# Interface changes in a minibinder against a Calidithermus DUF4440 protein

The binder covers a surface of strands, loops and a short stretch of helix on a DUF4440 domain-containing protein from Calidithermus. Aromatic and other nonpolar side chains lie there alongside charged ones. All structures and binding effects here are computed, not measured.

Target sequence: MSPKDAVLRAALERSAALVKGDREALERLLHPNFTYINAGGARMNLEEYLQTYVSLGDMRWEQQELDQVQIEFYGDTAVLTARLHDRATHQGRVFEAYFQTTQVYVHTPQGWRCVAAQTTQAPQE

Starting binder, 80 residues: MLEKLFKKVKKSDPLGLMMVIQDLIIEIKEEIRKKSGDDDDDDEELEEIAEIIYKAANKMNYSELKELVIILAELLEKLK

The two are predicted to dock like this:
């Protein structure tokens, strides 16, 4: 498997774990030192991220799709950029949004893990 | 301004803000129902108004969504 395919798989598995609410998968796919900045500018560490989007969230993700994926390598670090198409349900109502994201992956003995990510709002369709 | 709402808004991304907006709309409709009694025609009109708000909010950027949250929170306080 190419390094690009491995990083892409890690990103897709991260999105799938989020949709499933699979905290254990996210803990494997995210680096212990993970830092996230959401599209509202809130900065979070790994535990805060998991609490916000998995444990305490009242959002049920139906979908997080990536397209326009670009991956560049700098040694054992990869920078992925992509557009996200998110769909989530809250109290019976479906919400959709598009985001642009930058995700930084590092190669570890356990595989490629996301160590940093930042998301911003994209033009909505 | 509710302290719980402010803390949630501060941590929210745009999807989170849309969900706060939904929660506020639900509470606003409930307060209006309390004041209107058992008028079923008012319920359908409230749902149509809510859908207009959701459609507008879906096109808003982060800053506009925050302002809408504040407006709806203020409206809810005045209804109570």
């Amino acid at each position: 498997m190419s390094p690009k395919d491995a990083v892409l798989r890690a990103a897709l598995e991260r999105s799938a774990a989020l949709v499933k609410g699979d905290r254990e998968a996210l803990e494997r796919l995210l680096h212990p030192n993970f830092t996230y900045i959401n599209a509202g500018g809130a900065r979070m560490n790994l535990e805060e991220y998991l609490q916000t989007y998995v444990s305490l969230g009242d959002m049920r993700w139906e979908q997080q799709e990536l397209d326009q994926v670009q991956i560049e390598f700098y040694g054992d670090t990869a920078v992925l950029t992509a557009r996200l198409h998110d769909r989530a349900t809250h109290q019976g109502r479906v919400f959709e949004a598009y985001f642009q994201t930058t995700q930084v992956y590092v190669h570890t003995p356990q595989g490629w893990r996301c160590v940093a990510a930042q998301t911003t709002q994209a033009p909505q369709e | 301004m509710l302290e719980k709402l402010f803390k949630k808004v501060k941590k929210s991304d745009p999807l989170g803000l849309m969900m706060v907006i939904q929660d506020l709309i639900i509470e606003i409709k409930e307060e209006i129902r309390k004041k209107s009694g058992d008028d079923d025609d008012d319920d359908e009109e409230l749902e149509e108004i809510a859908e207009i708000i959701y459609k507008a909010a879906n096109k808003m950027n982060y800053s506009e969504l925050k302002e809408l949250v504040i407006i709806l929170a203020e409206l809810l306080e005045k209804l109570k």

The binder's second helix lies across target Met59, His90, Phe95 and Phe99, while its other helices and loops meet the surrounding residues. Each candidate is made from the running best and compared with it.

## Met1 to Ser and Asp39 to Ser

According to the structural model, changing Met1 and Asp39 to Ser increases binding. Both are binder loop positions without persistent target contact, before or after. Binder Leu15 gains a contact with target Glu96, but the interface offers no clear explanation for the improvement. Both serines enter the running best.

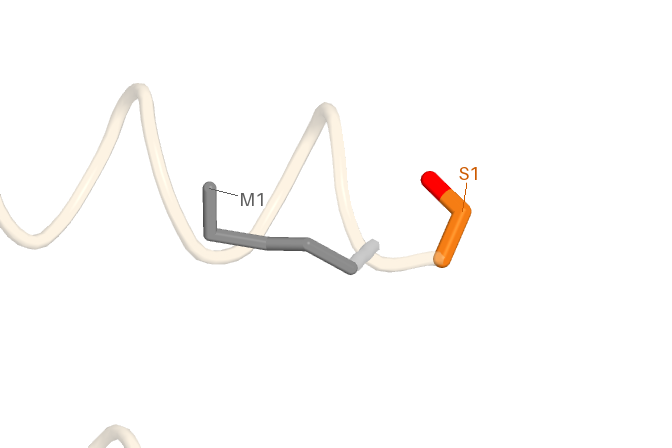
Met1 to Ser, with the old binder overlaid on the new pose, shows the old side chain in gray and the new in orange; target residues, blue in close-ups, are too distant to appear. Throughout, dashed lines are the polar contacts of just the one model drawn; the discussion ignores those that don't recur across predictions.

## Pro14 to Ala and Leu15 to Asn

With Pro14 to Ala and Leu15 to Asn, predicted engagement with the target fades sharply. At the start of helix 2, binder Pro14 rests against target Ala39, Phe99 and Gln121, while binder Leu15 sits among target Trp61, Phe95, Ala97 and Phe99. The candidate cannot be placed reliably, plausibly because it removes the proline ring and brings a polar amide to a largely nonpolar pocket. Neither change is kept.

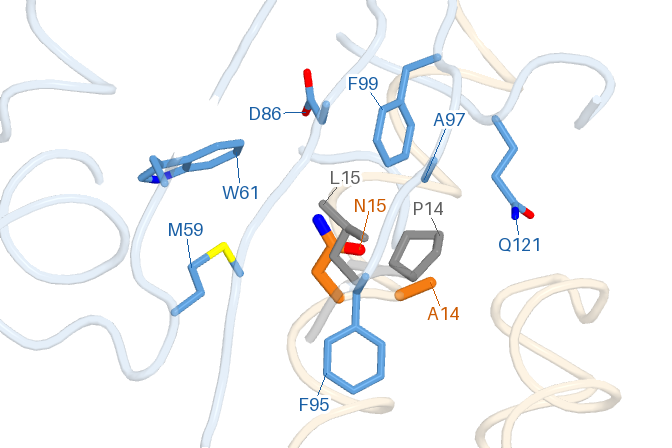
Leu15 to Asn and Pro14 to Ala are overlaid on the earlier pose, near target Trp61, Phe95, Phe99 and Gln121.

## Asp13 to Ser and Asp23 to Ala

For Asp13 to Ser with Asp23 to Ala, the computed verdict is strongly detrimental. The binder's loop residue Asp13 touches target Asn38 and Ala39 and hydrogen-bonds to Tyr53. Its Asp23, in helix 2, bonds to target His90 and Gln91. No dependable binding arrangement emerges, perhaps because serine has less reach and alanine's side chain cannot hydrogen-bond. Both aspartates stay.

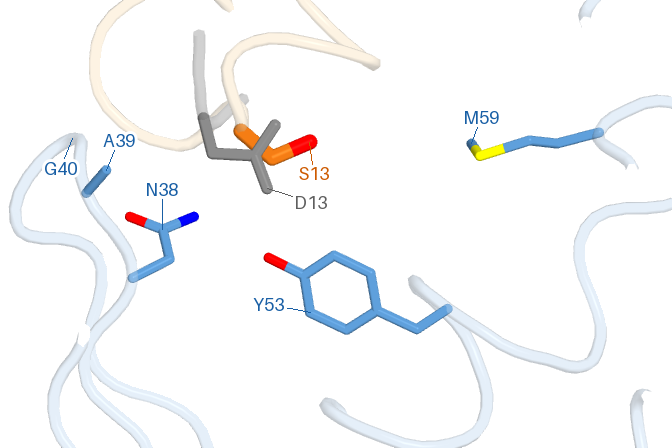
Asp13 to Ser is shown with target Asn38, Ala39 and Tyr53.

## Pro14 to Met and Leu15 to Glu

The model predicts that Pro14 to Met with Leu15 to Glu greatly decreases binding. The binder's position becomes uncertain, so new contacts cannot be assigned. Burying a charge where leucine meets the target's aromatic rings is probably costly, and methionine lacks proline's compact shape beside target Phe99. The running best stands.

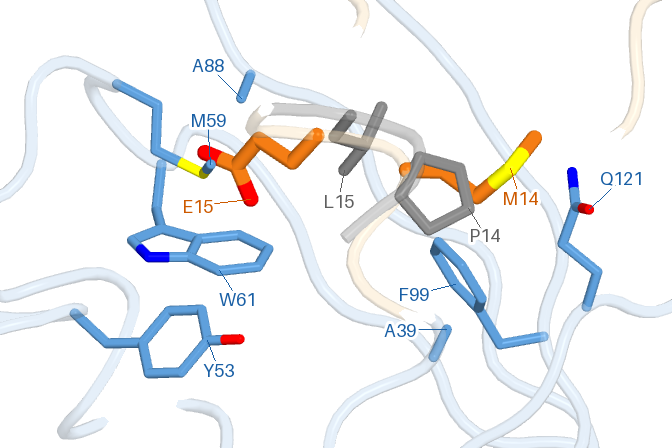
Leu15 to Glu and Pro14 to Met are overlaid on the earlier pose, near target Met59, Trp61, Phe99 and Gln121.

## Pro14 to Ser and Glu51 to Asp

Engagement is expected to fade with Pro14 to Ser and Glu51 to Asp. The serine still touches target Phe99 and hydrogen-bonds to Gln121, but loses Ala39. In helix 3, binder Asp51 preserves the salt bridge to target Arg93, although binder Gln22 no longer lies against that arginine. Reduced packing may explain the decline, and both changes are dropped.

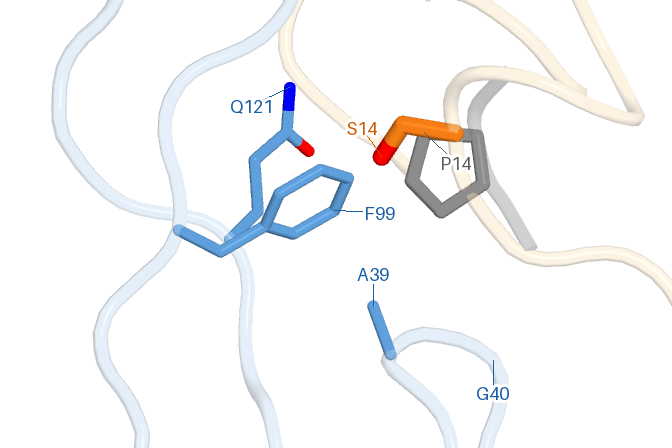
Pro14 to Ser is shown with target Ala39, Gly40, Phe99 and Gln121.

## Lys8 to Met and Glu51 to Leu

The prediction for Lys8 to Met with Glu51 to Leu is strongly detrimental. Two salt bridges disappear, one from binder Lys8 in helix 1 to target Asp58, the other from binder Glu51 to target Arg93. The methionine makes no lasting contact and the leucine only grazes the arginine, so little appears to replace the charge pairing. Neither is retained.

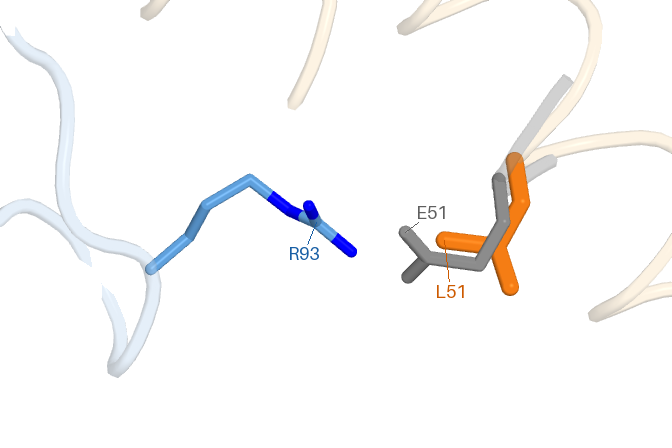
Glu51 to Leu is shown beside target Arg93.

## Met19 to Ala and Gln22 to Ile

In the model, Met19 to Ala with Gln22 to Ile increases binding. Both lie in binder helix 2. The alanine keeps contact with target Met59 and His90 but gives up Phe95. The isoleucine forfeits glutamine's hydrogen bonds to the backbone of target His90 and Gln91, and lies against both residues, Arg93 and Phe95.

Nearby, binder Leu15 trades target Glu96 and Ala97 for Met59, binder Ile26 reaches target Gln91, and binder Asp23 settles against target His90 while losing its bond to Gln91. The pair may seat the helix better, though their contributions cannot be separated. Both are carried forward.

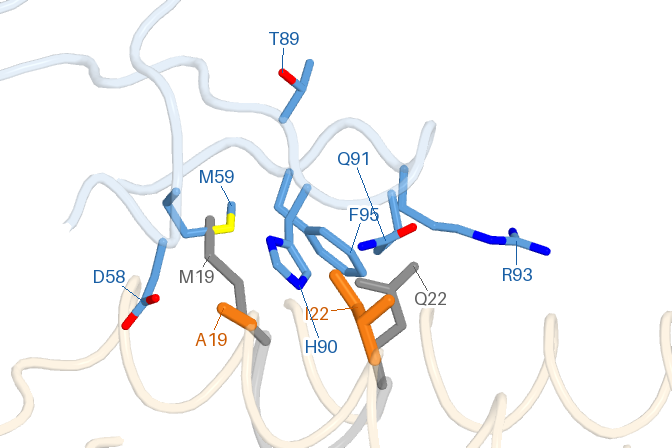
Gln22 to Ile and Met19 to Ala are shown with target Met59, His90, Gln91, Arg93 and Phe95.

## Lys11 to Val and Ile26 to His

With Lys11 to Val and Ile26 to His, modelled engagement fades. Binder loop position 11 retains its backbone hydrogen bond to target Asn38, but the histidine in helix 2 loses isoleucine's contact with target Gln91. Binder Tyr62 also loses its bond to the backbone of target Gly40. Either loss could contribute, and the candidate is set aside.

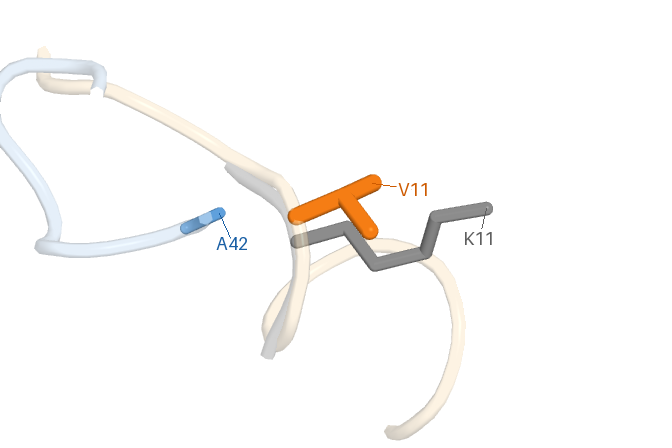
Lys11 to Val is shown beside target Ala42.

## Gly16 to Gln, Asn58 to Gln, Tyr62 to Leu and Lys66 to Val

For Gly16 to Gln, Asn58 to Gln, Tyr62 to Leu and Lys66 to Val, the computed verdict is beneficial. Binder Gln58, in helix 3, stays against target Phe95 and adds a hydrogen bond to the Glu96 backbone, plausibly through its greater length. In helix 4, binder Leu62 loses tyrosine's bond to target Gly40 but still touches it, and keeps its own backbone bond to target Gln121.

Binder Gln16, like the glycine, only brushes the target, and position 66 remains without stable contact. Binder Lys11 and Leu15 gain target Ala42 and Ala97 respectively, while binder Ala19 loses target Met59. No single change can be credited, and all four join the running best.

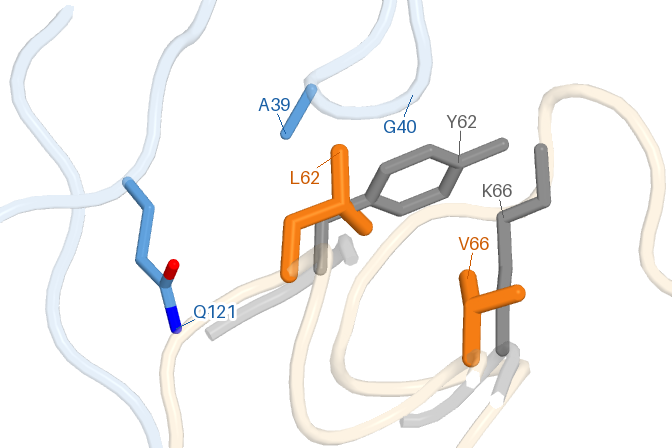
Tyr62 to Leu and Lys66 to Val are shown with target Ala39, Gly40 and Gln121.

## Lys8 to Glu, Glu51 to Gln, Gln58 to Phe and Leu62 to Glu

According to the model, Lys8 to Glu, Glu51 to Gln, Gln58 to Phe and Leu62 to Glu together greatly decrease binding. The complex is too uncertain to read contacts from. Likely liabilities include a negative charge facing target Asp58, a neutral partner for target Arg93, and a side chain unable to hydrogen-bond to target Glu96. None of the changes is kept.

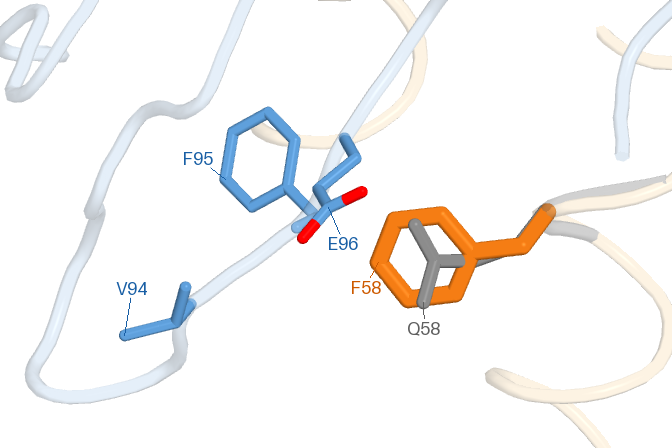
Gln58 to Phe is overlaid on the earlier pose, beside target Val94, Phe95 and Glu96.

## Lys8 to His, Leu15 to Lys, Ile22 to Val and Leu65 to Asn

With Lys8 to His, Leu15 to Lys, Ile22 to Val and Leu65 to Asn, predicted engagement falls steeply. Binder Lys15 forms a salt bridge with target Asp86 and still touches Trp61, but loses Met59, Phe95, Ala97 and Phe99. The bridge to target Asp58 also disappears. Binder Val22 keeps isoleucine's partners, and position 65 in helix 4 stays off the interface. The new charge pair apparently cannot offset the losses, and the running best stands.

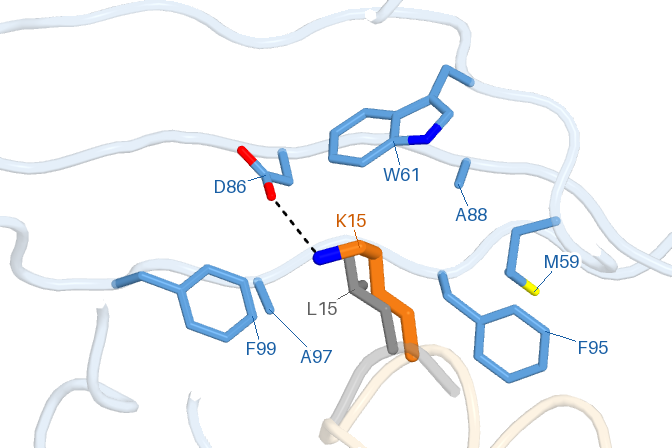
Leu15 to Lys is shown among target Met59, Trp61, Asp86, Phe95 and Phe99.

## Lys11 to Pro and Ser12 to Leu

Lys11 to Pro with Ser12 to Leu is computed to be detrimental. In this binder loop, proline preserves the backbone bond to target Asn38 and the contact with Ala42. Leucine, like serine, only skims target Asn38 and Gly40. These contacts do not explain the result, and both changes are dropped.

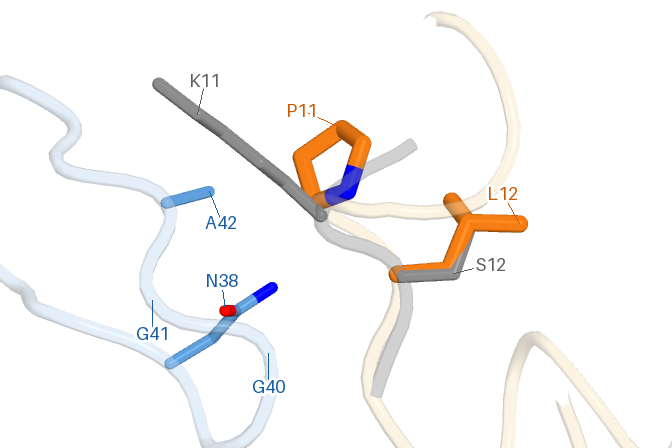
Lys11 to Pro and Ser12 to Leu are shown with target Asn38, Gly40, Gly41 and Ala42.

## Ser12 to Met, Leu15 to Met, Gln16 to Gly and Ile22 to Gln

The model predicts that Ser12 to Met, Leu15 to Met, Gln16 to Gly and Ile22 to Gln greatly decrease binding. Binder Met15 remains in the pocket but misses target Asp86 and Ala97. Binder Gln22 and Asp23 recover their earlier hydrogen bonds, while binder Ile26 loses target Gln91. Binder positions 12 and 16 make little or no contact either way. Shape may matter more here than the restored bonds. The candidate is not adopted.

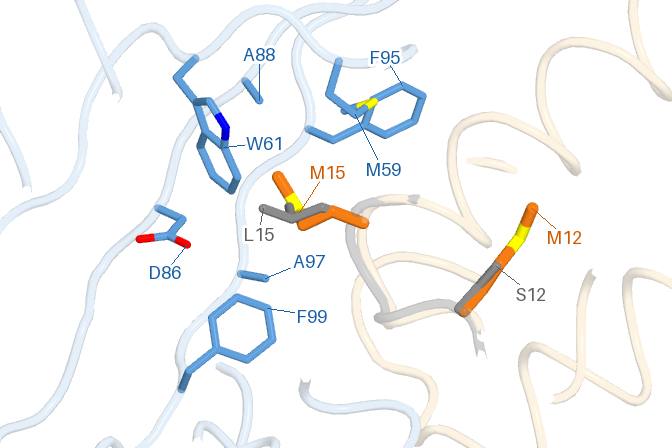
Leu15 to Met and Ser12 to Met are shown with target Trp61, Asp86, Phe95, Ala97 and Phe99.

## Glu51 to Arg and Asn61 to Gln

Engagement is expected to weaken with Glu51 to Arg and Asn61 to Gln. Target Arg93 loses its original partner and has binder Arg51 and Lys29 nearby, whose repulsion may outweigh a new salt bridge from binder Glu47. Binder Leu15 also loses target Asp86 and Ala97, while binder loop position 61 still only grazes target Gln121. Neither change is retained.

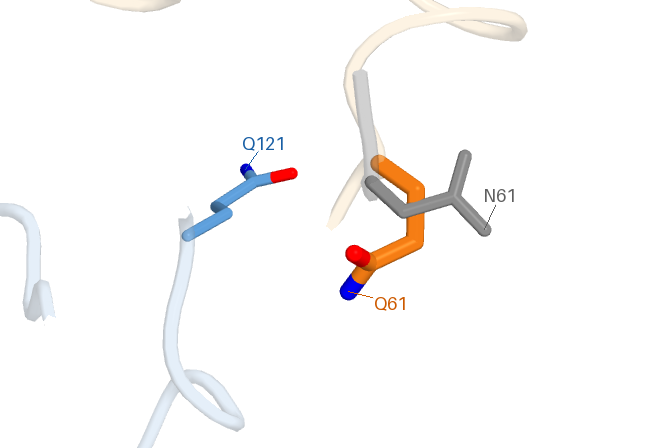
Asn61 to Gln is shown beside target Gln121.

## Asp13 to Thr, Ile22 to Met, Tyr54 to Ile and Lys59 to Ser

For Asp13 to Thr, Ile22 to Met, Tyr54 to Ile and Lys59 to Ser, the predicted verdict is strongly detrimental. In the running best, binder Asp13 bonds to target Tyr53, binder Ile22 and Tyr54 (helix 3) lie against target Arg93, and binder Lys59 scarcely reaches target Gln124. The candidate finds no reliable placement, possibly because several contact regions are disturbed at once. It is set aside.

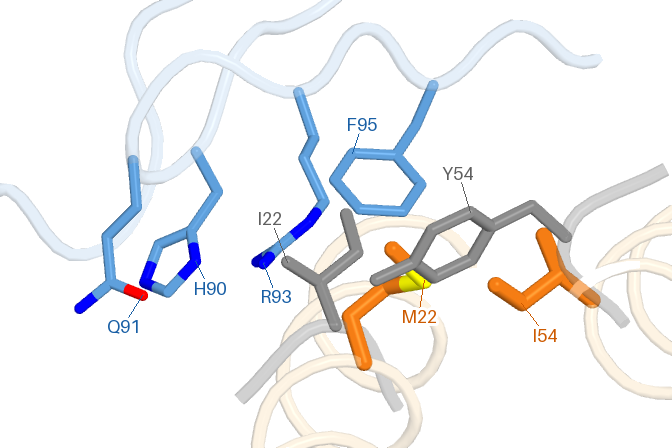
Ile22 to Met and Tyr54 to Ile are shown with target His90, Gln91, Arg93 and Phe95.

## Met18 to Lys and Ile26 to Glu

In the model, Met18 to Lys with Ile26 to Glu decreases binding. In helix 2, binder Lys18 keeps methionine's contact with target Phe95 and adds a bond to the Glu96 backbone, but binder Glu26 loses target Gln91. Binder Pro14 and Met60 also lose their contacts with target Gln121. New hydrogen bonds, including ones from binder Asp23 and Lys59, seem insufficient compensation. Neither change is kept.

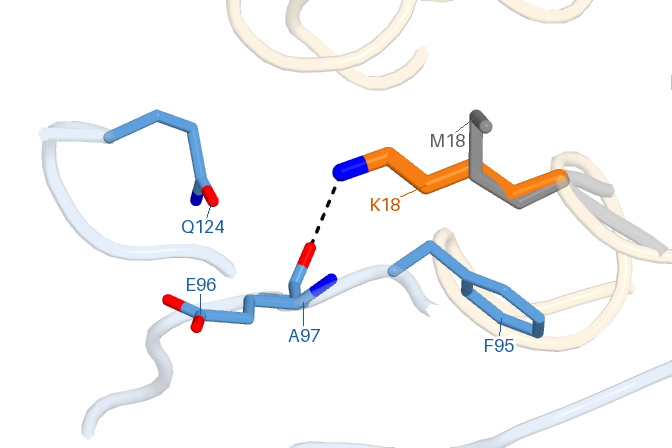
Met18 to Lys is shown with target Phe95, Glu96, Ala97 and Gln124.

## The resulting design and the target's preferences

The overall best combines Met1 to Ser, Gly16 to Gln, Met19 to Ala, Gln22 to Ile, Asp39 to Ser, Asn58 to Gln, Tyr62 to Leu and Lys66 to Val. It is predicted to bind far better than the start, with a confidently modelled interface.

Final binder: SLEKLFKKVKKSDPLQLMAVIIDLIIEIKEEIRKKSGDSDDDDEELEEIAEIIYKAAQKMNLSELVELVIILAELLEKLK

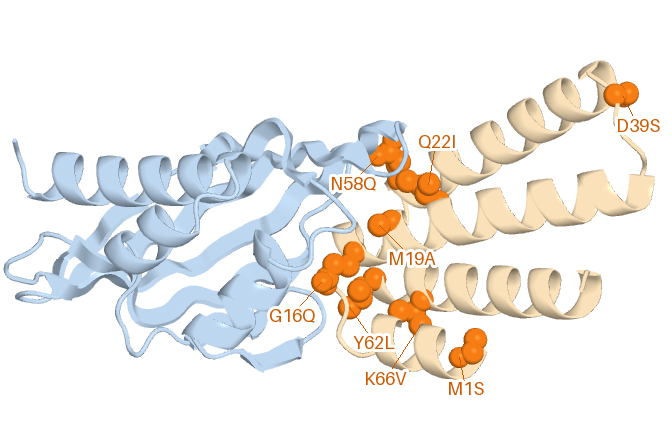
The whole final complex shows the target in pale blue, the binder in pale orange, and side chains that differ from the start as orange spheres.

Because every candidate combines changes, preferences at single positions are inferences. The predictions favor a nonpolar center on binder helix 2, with Pro14 against target Phe99 and binder Leu15 in the pocket lined by target Met59, Trp61, Phe95 and Phe99. Further along, they favor a small Ala19 with branched Ile22 and Ile26 on the binder, facing the target's His90 and Gln91 region.

Around that center, they favor complementary polar groups: binder Lys8 for target Asp58, binder Glu51 for target Arg93, and binder Asp13, Asp23 and Gln58 for target Tyr53, His90 and the Glu96 backbone respectively. The backbone of binder Met60 and Leu62 supplies bonds to target Gln121. The predictions disfavor removing or reversing the charges in either salt bridge, replacing binder Pro14 or Leu15 even with methionine, and giving up packing at binder position 15 or 26 for a polar side chain.